User: The target is an ADP ribosyltransferase domain-containing protein from Thermoanaerobacterium aotearoense: MMLLVNIDDALNNSIIPENIILFRWVKFNSLEIDKIQINKYFAEKGYVSTNLIPSVPNEIDYNLLFIIKAPKGKRGAIISNISKRTHVNEYEFLLPRNQIFKIIQVVYLKGNKGILLCNLC

The starting minibinder has 68 residues: MLELIRIVRRRDEETGIPVVFLVLRDPDGTIAAAVAYVDDDGDWVFRELDAEERAELLEWIREQDERQ

Folding the sequences together gives this model.
């Protein structure tokens, strides 16, 4: 199946037209909390799923929020996943593979919970 | 433990820039609010709201919830 090629083609043809803010909740391993530092870079090998509309998740395992500046000119695409059964509009925004992020500020970080401001580089 | 209880995105009326508001509750039940946005230079701005700004935000949130 050529699904990965189709995703890469879609992302390569999609440019972010203005600075936007994206939201990503992750299940963060609390044993690695000390590795979160201002000005540190981290890389994501896979596609990065974000949301355009912020929410607080119902699942307690989603404990770390990245609030991401995605600058004009970077690649990414809105992926519609509207479910007719739930009537939920989910505005997922997919970023390409191998993206690098910089942690700009820790809004708070305690125990296994946190909120970070970061830049998509 | 400080808990995020609400996050909303608004647009600044003058600039059209998206602005993120965070509503947090500390362990004694006190509500705090903060704002984050990216300025014209591309830099993050983050600060806590004062009491007047927080009250306006909470009223705006209440009004949005009532439209649901």
């Amino acid at each position: 199946m050529m699904l990965l090629v189709n995703i890469d083609d879609a992302l390569n043809n999609s440019i972010i037209p203005e600075n936007i803010i994206l939201f990503r909740w992750v299940k963060f391993n609390s044993l690695e909390i000390d590795k979160i530092q201002i000005n540190k870079y981290f890389a994501e090998k896979g596609y990065v799923s974000t949301n355009l509309i912020p929410s607080v998740p119902n699942e307690i395992d989603y404990n770390l929020l990245f609030i991401i500046k995605a600058p004009k000119g970077k690649r990414g695409a809105i992926i519609s996943n509207i479910s007719k059964r739930t009537h939920v509009n989910e505005y997922e925004f997919l970023l390409p593979r191998n993206q690098i992020f910089k942690i700009i500020q820790v809004v708070y970080l305690k125990g296994n919970k946190g909120i970070l401001l970061c830049n998509l580089c | 433990m400080l808990e995020l209880i609400r996050i909303v995105r608004r647009r600044d009326e003058e600039t059209g820039i998206p602005v993120v508001f965070l509503v947090l509750r500390d362990p004694d039940g006190t509500i705090a609010a903060a704002v984050a946005y990216v300025d014209d230079d591309g830099d993050w701005v983050f600060r806590e709201l004062d009491a007047e700004e927080r009250a306006e935000l909470l009223e705006w949130i209440r009004e949005q919830d009532e439209r649901q």

Where is the site?

Expert: It spans target strands carrying Ile21, Phe23, Trp25, Ile67, Lys69, Val107, Tyr108, Ile115 and Leu117, plus loops including Leu52 to Val56. All structures and binding effects here are computed rather than measured.

User: How should the W44D mutant rank against the starting sequence?

Expert: Far below it in predicted binding. Binder Trp44 lies against target Ile21, Ile67, Ile68, Lys69, Ile104 and Leu117, and hydrogen-bonds to Asn119 and the Cys118 backbone. The mutant has no reliable pose, probably because a small, charged aspartate cannot cover this largely hydrophobic patch.

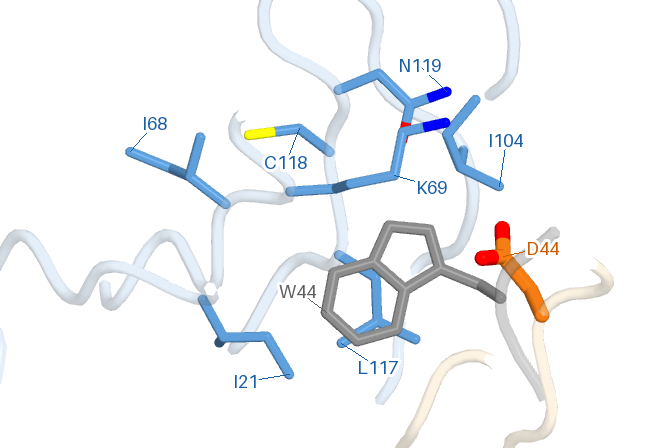
W44D on the parent's pose near target Ile21, Lys69, Leu117 and Asn119, with the old side chain gray, the new one orange and target residues blue. Here and below, any dashes link polar atoms that lie close in one sampled model; the text goes by what most predictions agree on, which may be fewer bonds.

User: Does F46V lose or gain affinity?

Expert: Neither, by prediction. Binder Phe46 touches target Gln105, Val107 and Leu117. Valine keeps the latter two, while binder Leu22 settles against target Ile67. A smaller hydrophobic group seems sufficient, but the parent sequence stays.

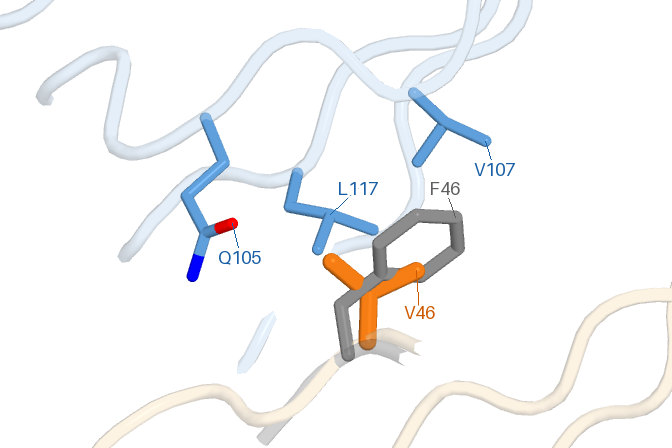
F46V beside target Gln105, Val107 and Leu117.

User: What's the likely effect of V20A, L24M and F46M together?

Expert: Likely a large loss in binding. In the parent sequence, binder Val20 meets target Ile21 and Phe23, binder Leu24 meets target Tyr108, and binder Phe46 covers the patch at target Val107. The model cannot place this mutant with confidence. Disturbing three hydrophobic contacts may be too much, though no single replacement can be blamed.

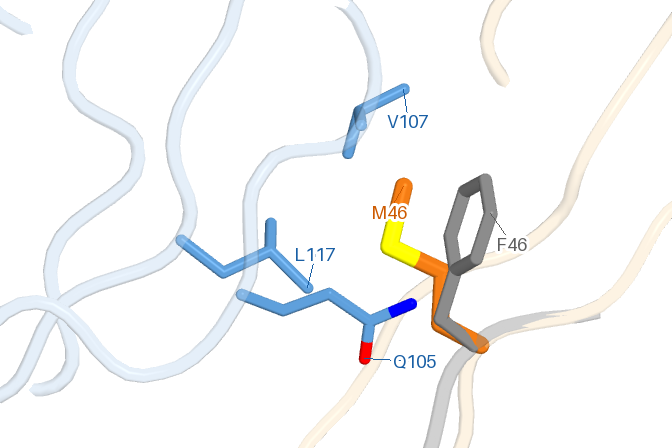
F46M on the parent's pose, near target Gln105, Val107 and Leu117.

User: Weaker or stronger: the binder with L24F?

Expert: Neither, in the model. On the binder's second strand, residue 24 trades target Tyr108 for Ile115. Binder Ile7 gains target Val56, while binder Arg9 loses its hydrogen bond to the target Leu52 backbone. These changes may offset one another, and the replacement is not kept.

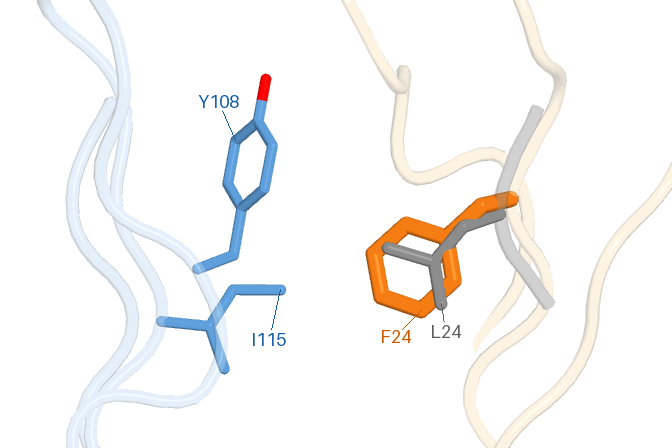
L24F with target Tyr108 and Ile115.

User: Is L22V better, worse or the same for binding?

Expert: Much worse, as predicted. Binder Leu22 only grazes target Ile67 and Val107, yet valine leaves no dependable pose. Such light contacts do not explain the loss; leucine's shape may help support the binder's own sheet.

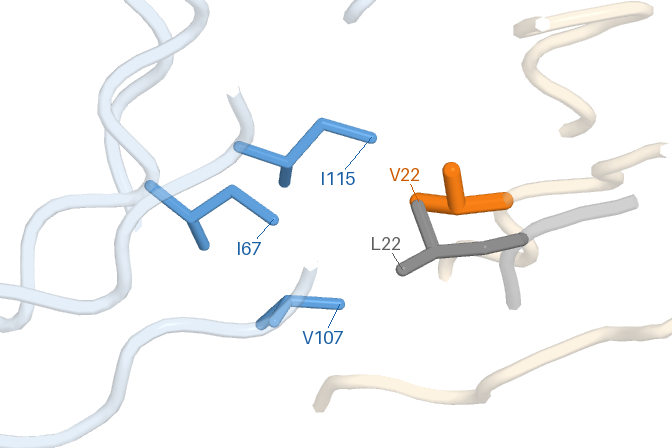
L22V near target Ile67, Val107 and Ile115.

User: Where does the mutant with L24M, W44F and F46Y rank?

Expert: Far below the parent sequence in predicted binding. In the binder, Met24 loses target Tyr108, while Tyr46 keeps phenylalanine's partners. Phe44 covers the same patch as tryptophan but, lacking the ring NH, makes neither hydrogen bond to target Cys118 or Asn119. Scattered new contacts, including a hydrogen bond from binder Arg9 to the target Ile21 backbone, accompany these losses. The missing bonds at 44 are a plausible cause, but that replacement is not isolated.

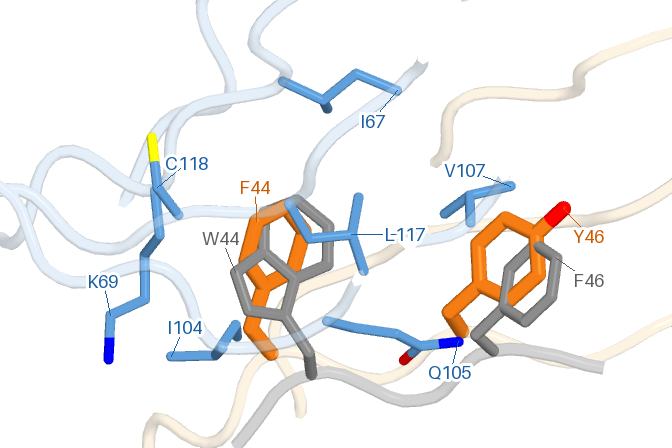
W44F and F46Y among target Ile67, Lys69, Val107, Leu117 and Cys118.

User: Does L22F gain or lose affinity?

Expert: It loses predicted affinity. Where binder Leu22 brushes target Ile67 and Val107, phenylalanine presses against Ile67 and Ile115, and the binder docks differently. Since both smaller and larger side chains fare worse, this position appears sensitive to shape.

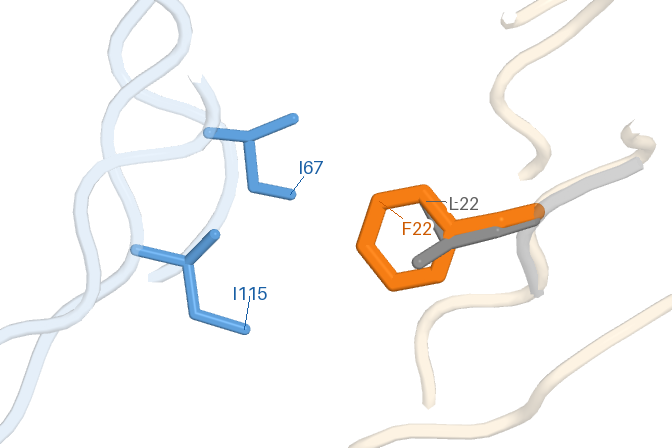
L22F near target Ile67 and Ile115, with the old binder laid onto the new pose.

User: What is L4P likely to do?

Expert: Likely weaken binding. Leu4, on the binder's first strand, nestles against target Trp25, Val56 and Ile115. Proline only skims Trp25, Val56 and Tyr108. It has less reach and suits strands poorly, which may outweigh a new salt bridge between binder Glu3 and target Lys113.

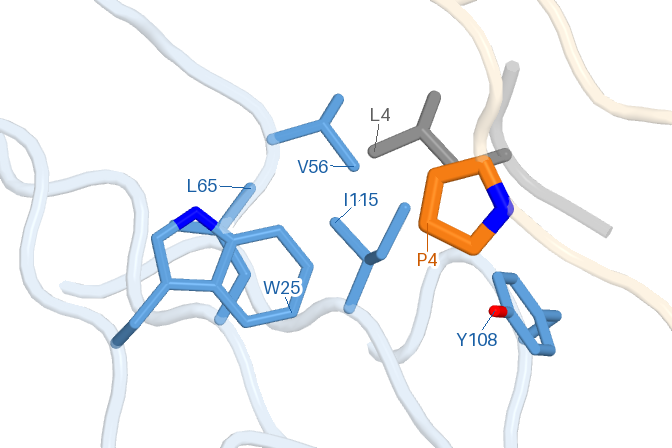
L4P near target Trp25, Val56, Tyr108 and Ile115.

User: Weaker or stronger with I7W?

Expert: Much weaker, by prediction. Binder Ile7 contacts target Phe23, Pro54 and Ser55. Tryptophan gives up Phe23, reaches Ile53 and hydrogen-bonds to the Pro54 backbone, but the pose shifts. Despite some new contacts elsewhere, binder Leu4 loses target Val56 and Ile115, and binder Arg9 loses its hydrogen bond. The rigid ring is probably too bulky here.

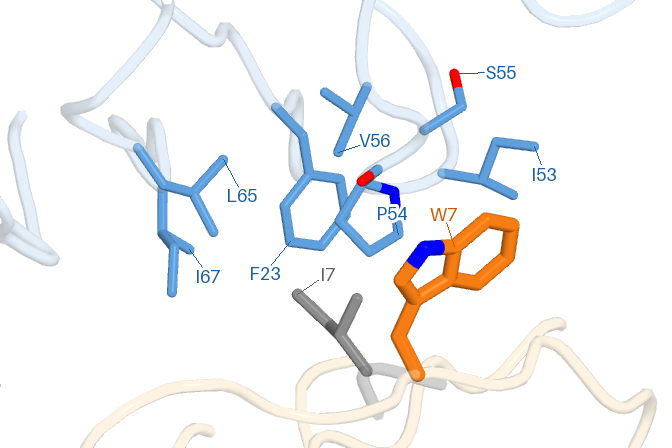
I7W beside target Phe23, Ile53, Pro54 and Ser55.

User: Is R9D better, worse or the same?

Expert: About the same in modelled binding. Aspartate keeps binder Arg9's contact with target Pro54 but drops the hydrogen bond to the Leu52 backbone. Neither that bond nor the positive charge seems important. The parent sequence is still the starting one.

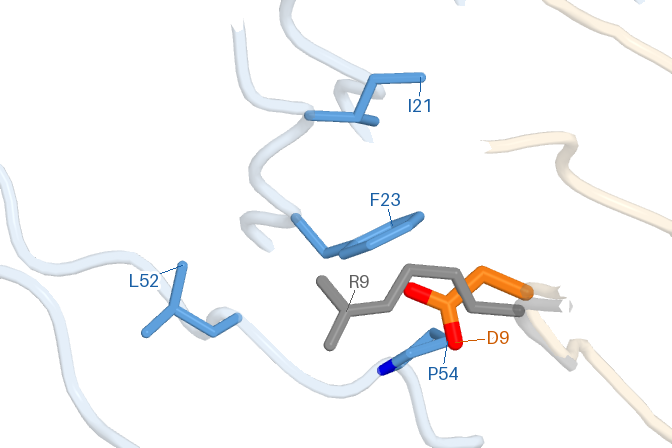
R9D near target Leu52 and Pro54.

User: How should G42D rank against the parent sequence?

Expert: Above it in predicted binding. Gly42, on the binder's fourth strand, offers target Lys69 only a backbone hydrogen bond. Aspartate keeps that bond, rests against the lysine and forms a salt bridge with it. The charge pairing probably explains the gain, and this mutant becomes the parent sequence.

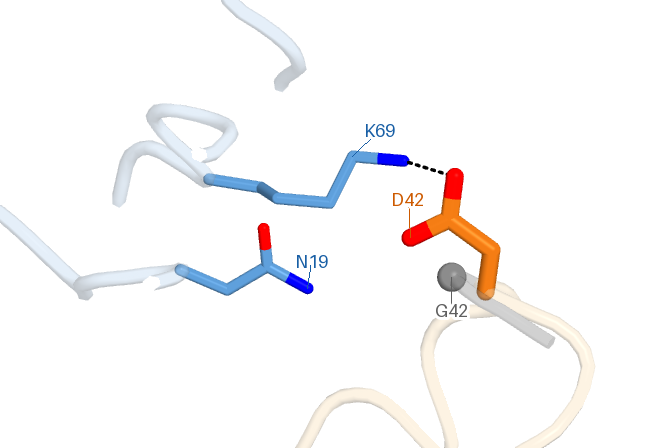
G42D with target Asn19 and Lys69.

User: Do L4Q, V8I and A36G together gain or lose affinity?

Expert: They are predicted to lose a great deal, and no convincing pose emerges. Binder Val8 and Ala36 make only glancing contact with target Pro54 and Leu117, respectively. Glutamine brings a polar group to binder Leu4's hydrophobic site, and glycine may loosen the binder's third strand, but these effects cannot be separated.

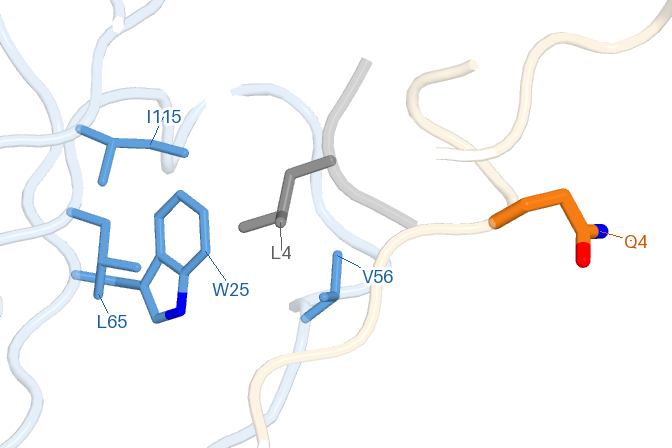
L4Q on the parent's pose, near target Trp25, Val56 and Ile115.

User: What's the likely effect of I7M, R9I and P18L?

Expert: Likely a gain in binding. Binder Met7 keeps target Phe23 and Pro54 and adds Trp25, Ser55 and Leu65. Binder Ile9 adds target Ile21 and Phe23 to Pro54, and binder Leu18 adds target Ile20 to Ile21. Meanwhile, binder Val20 loses target Ile21, and binder Asp42 loses its backbone hydrogen bond.

Broader hydrophobic coverage plausibly drives the gain, with flexible methionine fitting where tryptophan does not. No one replacement can take the credit, and all three enter the parent sequence.

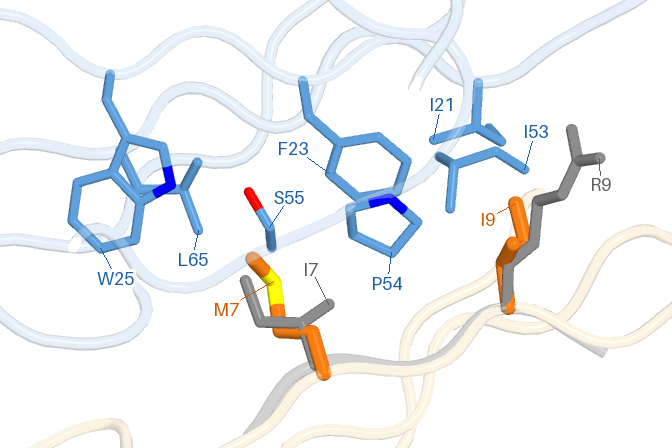
I7M and R9I among target Ile21, Phe23, Trp25, Pro54 and Leu65.

User: Weaker or stronger with L4E, F46H and Q68M?

Expert: Far weaker in the model, with no trustworthy pose. In the parent sequence, binder Leu4 touches target Trp25 and Val56, binder Phe46 touches target Val107, and binder Gln68 has no lasting contact. Making two hydrophobic contact residues more polar is a plausible cause, though their shares are unknown.

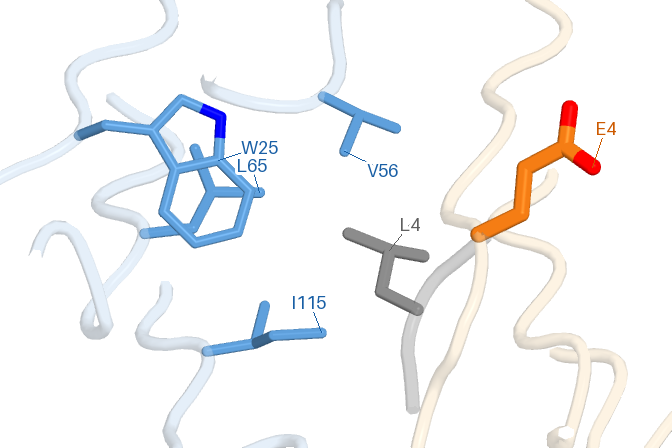
L4E near target Trp25, Val56, Leu65 and Ile115.

User: Is R11Y better, worse or the same?

Expert: Worse for predicted binding. In the parent sequence, binder Arg11 forms a salt bridge with target Glu18. Neutral tyrosine finds no steady partner, suggesting that the charge pair matters. Arginine stays.

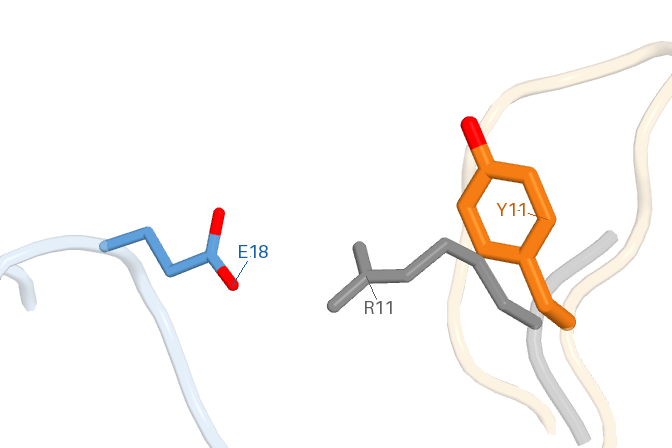
R11Y near target Glu18.

User: How should L2K rank?

Expert: Above the parent sequence in predicted binding, so it is kept. Leu2, in the binder's N-terminal loop, has a backbone hydrogen bond to target Tyr108; Lys2 instead pairs backbone to backbone with target Lys110. Binder Met1 gains target Tyr108 and Leu109, and binder Glu3 gains target Lys110, though binder Met7 loses target Phe23. The benefit seems to come from a reseated terminus, since the new lysine forms no salt bridge.

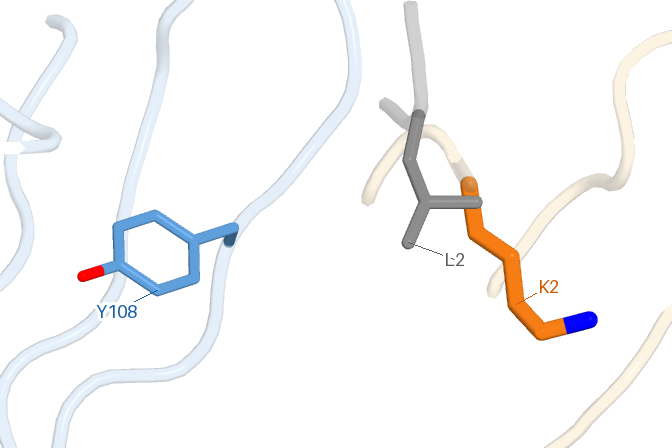
L2K near target Tyr108.

User: Which design is best overall?

Expert: The one carrying L2K, I7M, R9I, P18L and G42D, which has a confidently modelled interface and is predicted to bind far better than the start: MKELIRMVIRRDEETGILVVFLVLRDPDGTIAAAVAYVDDDDDWVFRELDAEERAELLEWIREQDERQ

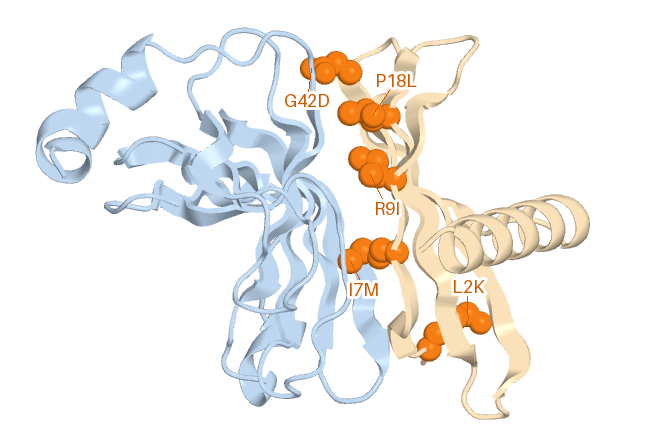
The final complex, with the target pale blue, the binder pale orange and side chains that differ from the start as orange spheres.

User: What does this target want from a binder?

Expert: The predictions favor a broad hydrophobic face with charge pairs beside it. Binder Trp44 supplies both bulk and hydrogen bonds between target Ile67, Leu117 and Asn119. Binder Leu4 suits target Trp25 and Val56, while binder Met7, Ile9 and Leu18, favored as a set, cover the surface around target Ile21, Phe23 and Pro54. Binder Asp42 and Arg11 complement target Lys69 and Glu18, and binder Lys2 goes with a terminus lying along target Tyr108 to Lys110.

Binder position 22 does best with leucine, whereas 46 tolerates valine and 24 phenylalanine. The predictions argue against aspartate at 44, proline at 4, tryptophan at 7, valine or phenylalanine at 22, and tyrosine at 11. Polar residues at 4 also look unfavorable, although that evidence comes only from combined replacements.